# Fitting an antibody to an acidic face of Cas8c

A protein surface crowded with carboxylates poses an awkward problem. Its charged groups are well solvated, and a binder that covers them has to make up for the water it displaces. The site here was such a surface, largely helical and rich in aspartate and glutamate, with some amide, basic and nonpolar side chains mixed in. It belonged to the CRISPR-associated protein Cas8c/Csd1 (subtype I-C/Dvulg) from Lachnospiraceae, and the sequence used may represent just one domain.

Target: MSLNEESRNRDYLYGRLLAMADRIEYRTFDRDEDGKRVTNAKRYMNAFAQHPYQTWKVLEERIQPYLQKLDIKERNSYNKTLDEIYELFDEKEFTNNDRLEGLYLLGYHSQSYELKYRPKKAEEEKE

Starting antibody Fv: VH: EVKLQESGGGLVQPGGSLKLSCATSGFKLSSFDMYWVRQTPEKRLEWVAYINHDDTEIYYPDTVKGRFTISRDNAKNTLYLQMSRLKSEDTAMYYCARATLGGIIPYWGQGTTVTVSS VL: DIVLTQSPSSLSASLGDTITITCHASQNIKLSLSWYQQKPGNIPKLLIYKVFNHRTGVPSRFSGSGSGTGFTLTISSLQPEDIATYYCQQYYDKRITFGGGTKLEIK

Structure prediction before any mutation:
């Protein structure tokens, strides 16, 4: 399942954001919590599909404490990916709160696969 | 590549008028919120005009309200700032800025200088 | 409008130091705060947005923290290229405002 890093489609990009929120929180779970906790991304998945702009504002705020728990290399990698996704949105499409259609699931699963099996290398520090 | 290129600055007497232009490329102007932001000689940054992507929201700070008018021509990919009744405190570098995500400013033009000398 | 009070207005530090710049908002702005760097002779450059998020290409030695009304930019392992004026900016509403700036000098 290949991630399209150049797609500017609103639904695809929101799907990628949902996957990022899921991964960031999941990566903070203890081993004994795996399979027992549900991330905020999964809890709000239906609301996100119906009202993506408004629901993303909630999710983005809620994932910040989890993002801060991660080590600096992993945190920087996720922040880089988030910045790349945001750069692809135009403001008109980002603020469009109409329900998501077809391509958001493709964006979600493609981004999730990339995070699990092909994690982005942390940006190297200069000497 | 996103490019913003201001023009129209210059030296003007108090009470005068200038119209600034911002030529844009590398993005669809009708899809983004835009700002004019100025930097005073004291290096303070101040927004002076805002227009949202569909022209339904336009805001100015009280310091320029009634004197400055932001507009754009999407067909020409150009943003404008009409300035009237200029004062010495309007002396600044004027930047055109493309906003994203509700007011984050990742893209700034090079600026055009407006000098209002009495 | 929302007032941002930035401190200190200037500071001087040595290479390799860690420094902290603070920004206080006159009301709760949640996470709607950005940091900009302006090197002498250059235009402002976005470093950090949403308090914590690095713009692509920003070194990891820059970090943001805070929420609500109190915010901090920390620069560790100071480098010569960090000579600049730093500004905080709120975007809680469309009437964006900036802090007064912090001029950083390396001695």
């Amino acid at each position: 399942m290949s991630l399209n890093e150049e797609s500017r489609n609103r639904d695809y990009l929101y799907g990628r954001l949902l996957a990022m929120a899921d991964r960031i929180e999941y990566r903070t779970f203890d081993r004994d919590e795996d399979g027992k906790r549900v991330t905020n991304a999964k809890r709000y998945m239906n609301a996100f599909a119906q009202h993506p702009y408004q629901t993303w504002k909630v999710l983005e705020e809620r994932i910040q404490p989890y993002l801060q728990k991660l080590d600096i290399k992993e945190r920087n990698s996720y922040n880089k990916t988030l910045d790349e996704i945001y750069e692809l949105f135009d403001e008109k499409e980002f603020t469009n709160n109409d329900r998501l259609e077809g391509l958001y699931l493709l964006g979600y699963h493609s981004q999730s696969y990339e995070l699990k099996y092909r994690p982005k290398k942390a940006e190297e520090e200069k000497e | 590549e996103v490019k913003l290129q201001e023009s129209g600055g210059g030296l003007v007497q108090p009470g005068g008028s200038l119209k600034l232009s911002c030529a844009t490329s590398g993005f669809k102007l009708s899809s983004f919120d835009m700002y004019w932001v100025r930097q005073t000689p004291e290096k303070r940054l101040e927004w002076v005009a805002y227009i949202n992507h569909d022209d339904t929201e336009i805001y100015y700070p009280d310091t320029v309200k009634g004197r400055f008018t932001i507009s754009r021509d999407n067909a020409k990919n150009t943003l404008y700032l009409q300035m009237s009744r200029l004062k010495s405190e309007d002396t600044a570098m004027y930047y055109c800025a493309r906003a994203t995500l509700g007011g984050i400013i990742p893209y700034w033009g090079q600026g055009t200088t407006v000098t209002v000398s009495s | 409008d929302i007032v941002l009070t930035q401190s200190p207005s200037s500071l001087s530090a040595s290479l390799g130091d860690t420094i902290t710049i603070t920004c206080h908002a006159s009301q709760n702005i949640k996470l709607s705060l950005s940091w900009y760097q302006q090197k002498p002779g250059n235009i402002p450059k976005l470093l950090i947005y949403k308090v914590f998020n690095h713009r692509t290409g920003v070194p990891s030695r820059f970090s943001g923290s805070g929420s609500g009304t109190g915010f901090t930019l920390t620069i560790s392992s100071l480098q010569p290229e960090d000579i600049a004026t730093y500004y905080c900016q709120q975007y809680y509403d469309k009437r964006i405002t900036f802090g007064g700036g912090t001029k950083l000098e390396i001695k």

All structures and outcomes were computed rather than measured, with a model predicting each effect on binding in silico. Residues are numbered sequentially along each chain, without an antibody numbering scheme. Antibody residues are marked VH or VL. Each variant was made from, and compared with, the best design up to that point, called the parent sequence.

## 1. VL F52H

The swap VL F52H scored far below the parent sequence. In the starting model, this CDR-L2 phenylalanine lay against the target's Q64 and Q68. With histidine, the model could not place the antibody reliably, so there were no new contacts to interpret. Glutamines may look like partners for a polar ring, but their methylene groups and flat amides can also support a nonpolar one. The larger, more hydrophobic phenyl ring probably suited that surface better.

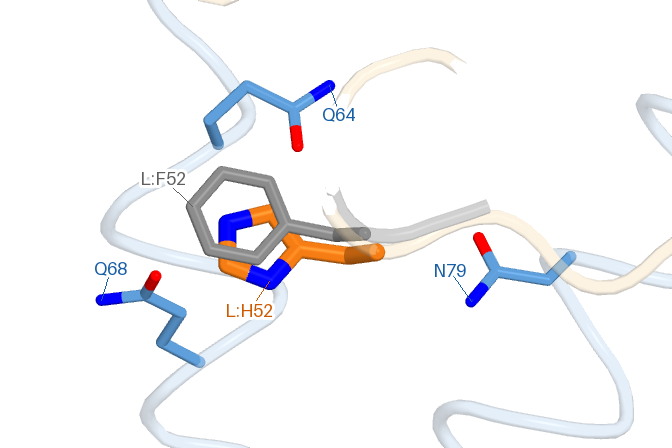
VL F52H beside the target's Q64, Q68 and N79, with the old side chain in gray, the new one in orange and target residues in blue. Here and below, any dashes link polar atoms that lie close in one sampled model; the description keeps to bonds found in a majority of the models.

## 2. VL F52N and VL T56G

Together, VL F52N and VL T56G also underperformed badly in silico, again leaving the binding geometry uncertain. Asparagine removed the ring that had covered the target's Q64 and Q68. VL T56 had hydrogen-bonded to target D83 through both its backbone and its side chain, and glycine lacks the hydroxyl and makes a loop more flexible. The result was consistent with a need for a large ring at VL 52, although either swap could have contributed.

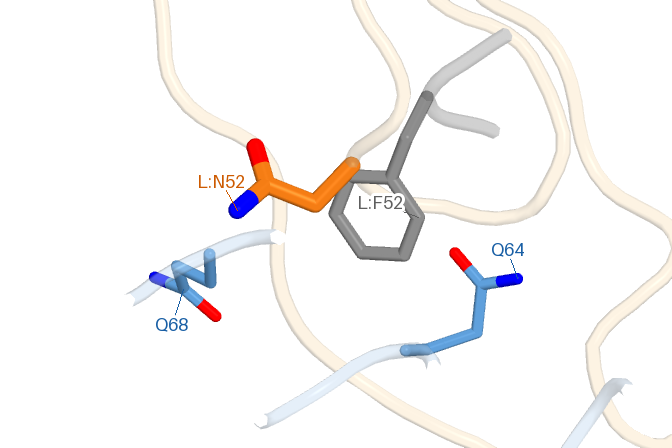
VL F52N with the target's Q64 and Q68.

## 3. VH T100R

VH T100R outperformed the parent sequence in silico. The threonine in CDR-H3 had only grazed target E91. Arginine formed salt bridges with the target's D83 and E87 and rested against its Y86. Acids four residues apart lie on the same side of a helix, where a long side chain ending in a broad, positive guanidinium group can reach both. That match plausibly explained the gain, and the swap was carried forward.

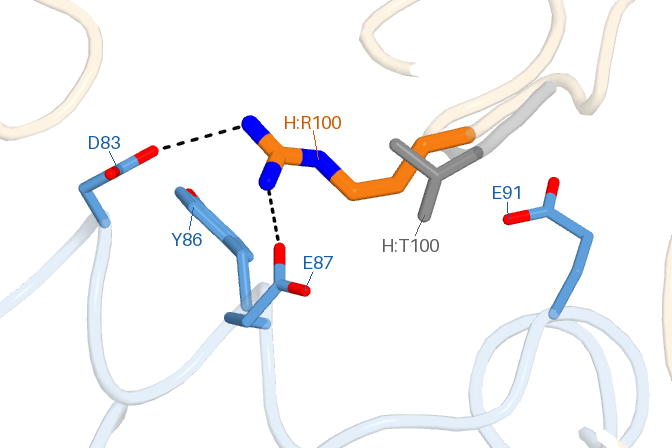
VH T100R with the target's D83, Y86, E87 and E91.

## 4. VH F32V

With VH F32V, the antibody was less likely to bind, by the model. The CDR-H1 phenylalanine had packed against target D90, whereas valine made only a glancing contact with target E91. The shorter side chain apparently could not fill the same space, so phenylalanine stayed.

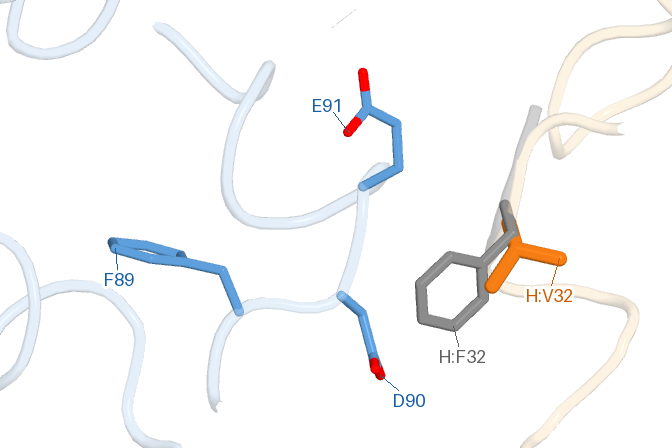
VH F32V with the target's F89, D90 and E91.

## 5. VH F32I

VH F32I likewise scored below the parent sequence. Isoleucine merely brushed the target's D90 and E91. Elsewhere, VL S60 came to rest on target I72, and VL R55 lost its salt bridge to target E87. Since both branched aliphatic residues fell short, hydrophobicity alone seemed insufficient here. The reach or flat shape of phenylalanine may have mattered.

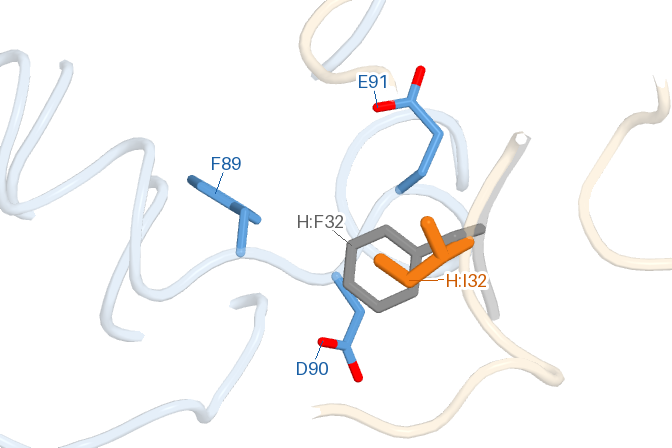
VH F32I with the target's F89, D90 and E91.

## 6. VH D33Y

VH D33Y scored about level with the parent sequence and was not kept. The CDR-H1 aspartate had sat close to target E91, placing like charges together. Tyrosine removed that pairing, packed on the target's E91 and T95, and hydrogen-bonded to T95. VH S31 and VH F32 also gained packing against target K92 and E91, respectively. These contacts looked favorable and did not explain the flat result, a reminder that a busier interface need not be a better one.

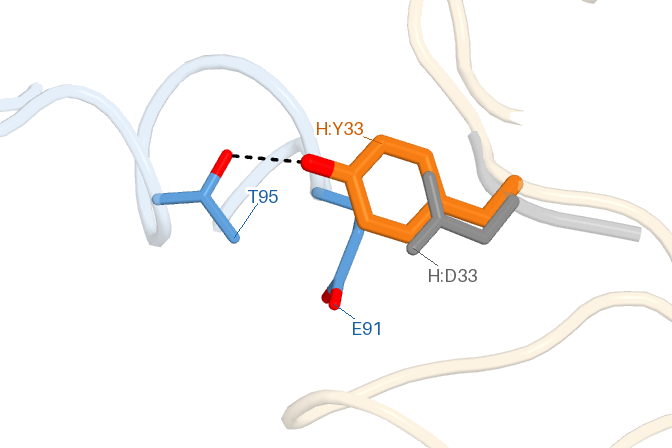
VH D33Y with the target's E91 and T95.

## 7. VH D33N and VH H53F

The pair VH D33N and VH H53F made the antibody more likely to bind, by the model. Asparagine kept the size of aspartate without its charge and had little contact with target E91. In CDR-H2, phenylalanine packed on target K92, as histidine had. Relief of repulsion could have helped, though removing the same charge with tyrosine had brought no gain. A more hydrophobic ring may also have suited the lysine's hydrocarbon stem. Neither swap was tested alone, and both entered the parent sequence.

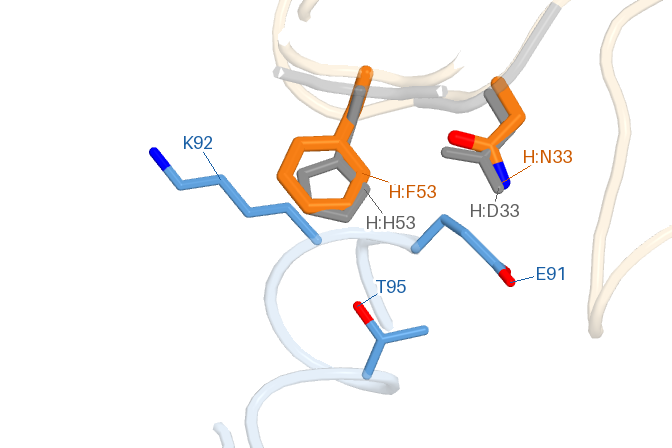
VH H53F and VH D33N with the target's E91, K92 and T95.

## 8. VL R55H

VL R55H underperformed the parent sequence in silico. This CDR-L2 arginine had formed salt bridges with the target's D83 and E87. Histidine, shorter and mostly neutral at physiological pH, packed on D83 and hydrogen-bonded to it. VL N53 gained contact with target N79, but target E125 lost its packing with VL P59 and its salt bridge with VL R61. A neutral hydrogen bond was probably a poor substitute for a positive charge among these acids.

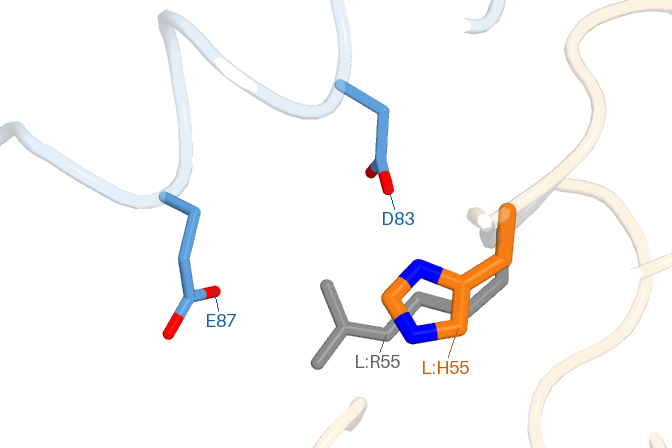
VL R55H with the target's D83 and E87.

## 9. VH F32Y and VH F53H

Combining VH F32Y with VH F53H gave a variant that scored far below the parent sequence. Tyrosine preserved the packing on target D90 and added hydrogen bonds to the target's R8 and D90. Histidine, the starting residue at VH 53, still lay against target K92. The contacts offered no clear reason for so large a drop. Burying a hydroxyl or returning to a more polar ring might have been costly, but the two effects could not be separated.

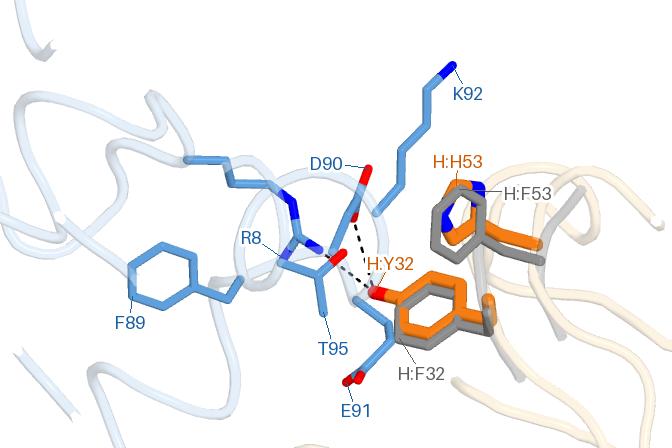
VH F32Y and VH F53H with the target's R8, F89, D90, E91, K92 and T95.

## 10. VH F53T

On its own, VH F53T left the antibody less likely to bind, by the model. Threonine still touched target K92, but it offers much less nonpolar surface than phenylalanine. This single swap supported the inference that a broad hydrophobic face was useful beside the lysine, and the parent sequence kept its phenylalanine.

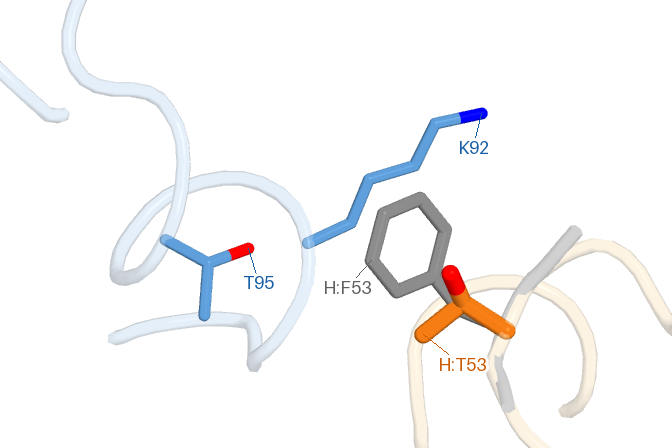
VH F53T with the target's K92 and T95.

## 11. VH G103E

VH G103E scored above the parent sequence and was carried forward. Neither residue at this CDR-H3 position made lasting contact with the target, and the changes appeared elsewhere. VH N33 and VH F53 now packed on target E91, and VH L101 reached target F89. Meanwhile, VH S31 lost its backbone hydrogen bond to target K92, VH F32 left target D90, and VH R100 lost its salt bridge to target E87.

Adding an acid to an antibody facing an acidic site would hardly be expected to help. Replacing glycine restricts the backbone, however, so the effect may have come through the shape of the loop. The mixed contact changes did not settle the matter.

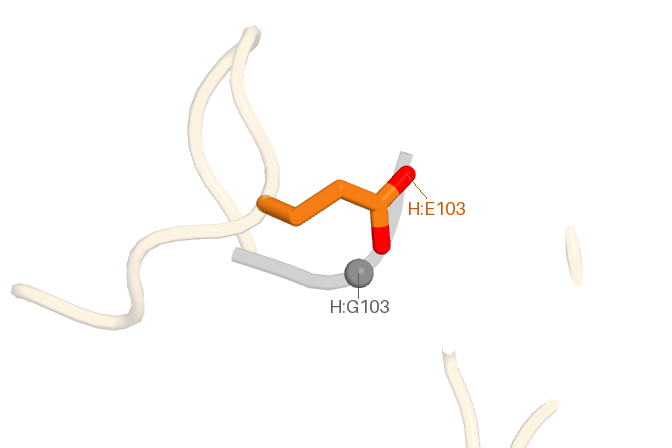
VH G103E, with no target residue close enough to be drawn.

## 12. VH L101G

VH L101G underperformed by a wide margin in silico. Leucine had nestled among the target's Y86, F89, D90, E91 and F94, a patch whose aromatic rings offered a nonpolar seat amid the acids. Glycine made only a backbone hydrogen bond to E91. The contacts lost in the previous variant returned, while VH R98 lost its salt bridge to target E87, and VL K50 and VL F52 lost packing on target Q64 and L67, respectively. Leucine most likely served as a hydrophobic anchor, though added loop flexibility could also have hurt.

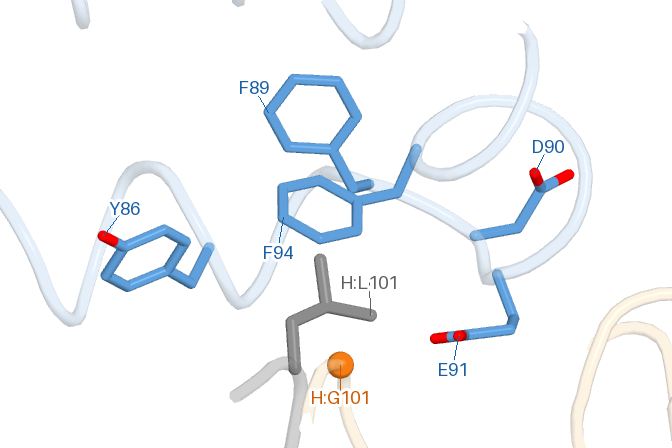
VH L101G with the target's Y86, F89, D90, E91 and F94.

## 13. VH N33E and VH L101I

VH N33E with VH L101I was about as likely to bind as the parent sequence, by the model, and was not adopted. Glutamate packed on target E91 as asparagine had, while bringing back a like charge. Isoleucine kept contact with the target's Y86, F89, E91 and F94 but not D90, which VH F32 touched again. Unless the swaps offset each other, the aromatic patch accepted either leucine isomer, and a negative charge at VH 33 cost little.

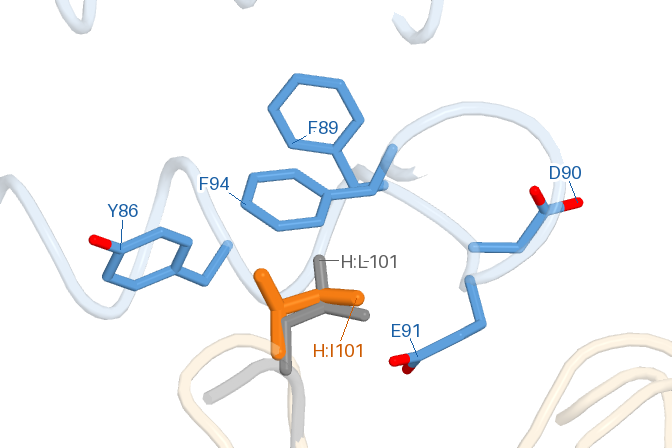
VH L101I with the target's Y86, F89, D90, E91 and F94.

## 14. VL K50L

The antibody carrying VL K50L was far less likely to bind, by the model. The CDR-L2 lysine had formed a salt bridge with target E60 and packed on target Q64. Leucine lay against E60 with no charge to offer it. Nearby, VL F52 lost contact with the target's L67 and R75. VH L101 traded packing on target E91 for a backbone hydrogen bond, while VH F32 regained target D90 and VH R100 regained target E87. Covering a carboxylate without a partner, together with the disturbance around VL F52, plausibly outweighed those gains.

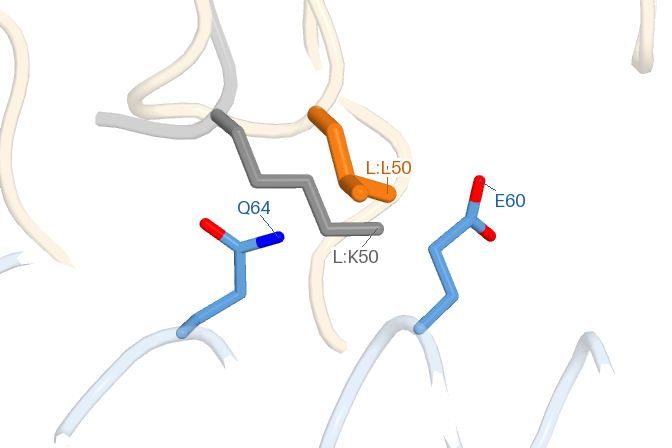
VL K50L with the target's E60 and Q64.

## 15. VH F53W and VL F52W

VH F53W and VL F52W together performed on a par with the parent sequence in silico and were not kept. VH W53 covered the target's E91 and K92, just as phenylalanine had. VL W52 still packed on the target's Q64 and Q68 but no longer on L67 or R75. It hydrogen-bonded to the side chain and backbone of Q64, and its own backbone bonded to R75. Both positions appeared to tolerate a larger aromatic ring, although opposing effects could not be excluded.

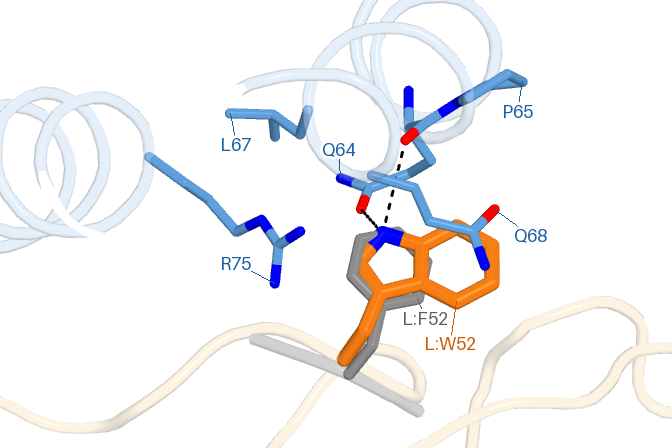
VL F52W with the target's Q64, P65, L67, Q68 and R75.

## The resulting design and its interface

The best design was variant 11, which carried VH D33N, H53F, T100R and G103E with an unchanged VL. It scored far above the starting antibody, and its interface was predicted with confidence.

Final sequence: VH: EVKLQESGGGLVQPGGSLKLSCATSGFKLSSFNMYWVRQTPEKRLEWVAYINFDDTEIYYPDTVKGRFTISRDNAKNTLYLQMSRLKSEDTAMYYCARARLGEIIPYWGQGTTVTVSS VL: DIVLTQSPSSLSASLGDTITITCHASQNIKLSLSWYQQKPGNIPKLLIYKVFNHRTGVPSRFSGSGSGTGFTLTISSLQPEDIATYYCQQYYDKRITFGGGTKLEIK

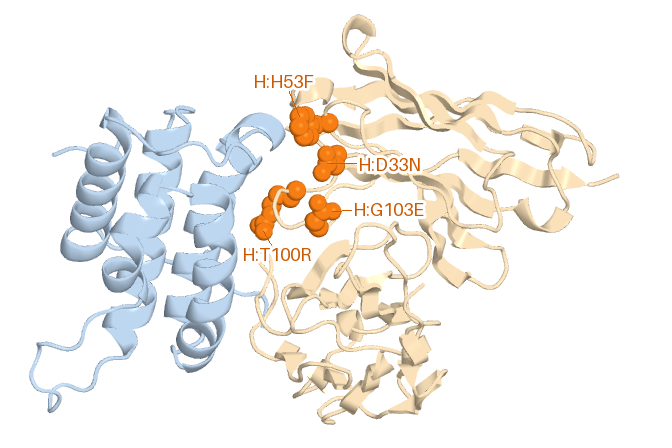
The whole final complex, with the target in pale blue, the antibody in pale orange and the side chains that differ from the start as orange spheres.

The predictions favored long, positive side chains aimed at particular target acids. In the final model, VL K50 paired with target E60, VH R100 and VL R55 with target D83, and VH R98 with target E87, which also hydrogen-bonded to VH Y107. The roles of VH R98 and VH Y107 were never tested by a swap.

They also favored well-placed nonpolar bulk: leucine, or possibly isoleucine, at VH 101 against the target's Y86, F89 and F94, and large aromatic rings at VL 52 over target Q64 and Q68 and at VH 53 beside target K92. Phenylalanine was the preferred residue among those tried at VH 32, even though it made no steady contact in the final model. VH 33 seemed permissive, and glutamate was favored over glycine at VH 103, perhaps for the loop's conformation.

The changes to avoid, by these predictions, were removing the charge at VL 50 or VL 55, stripping the side chain from VH 101, and exchanging the phenylalanines at VL 52, VH 32 or VH 53 for smaller residues. Extra hydrogen bonds alone gave no assurance of better predicted binding.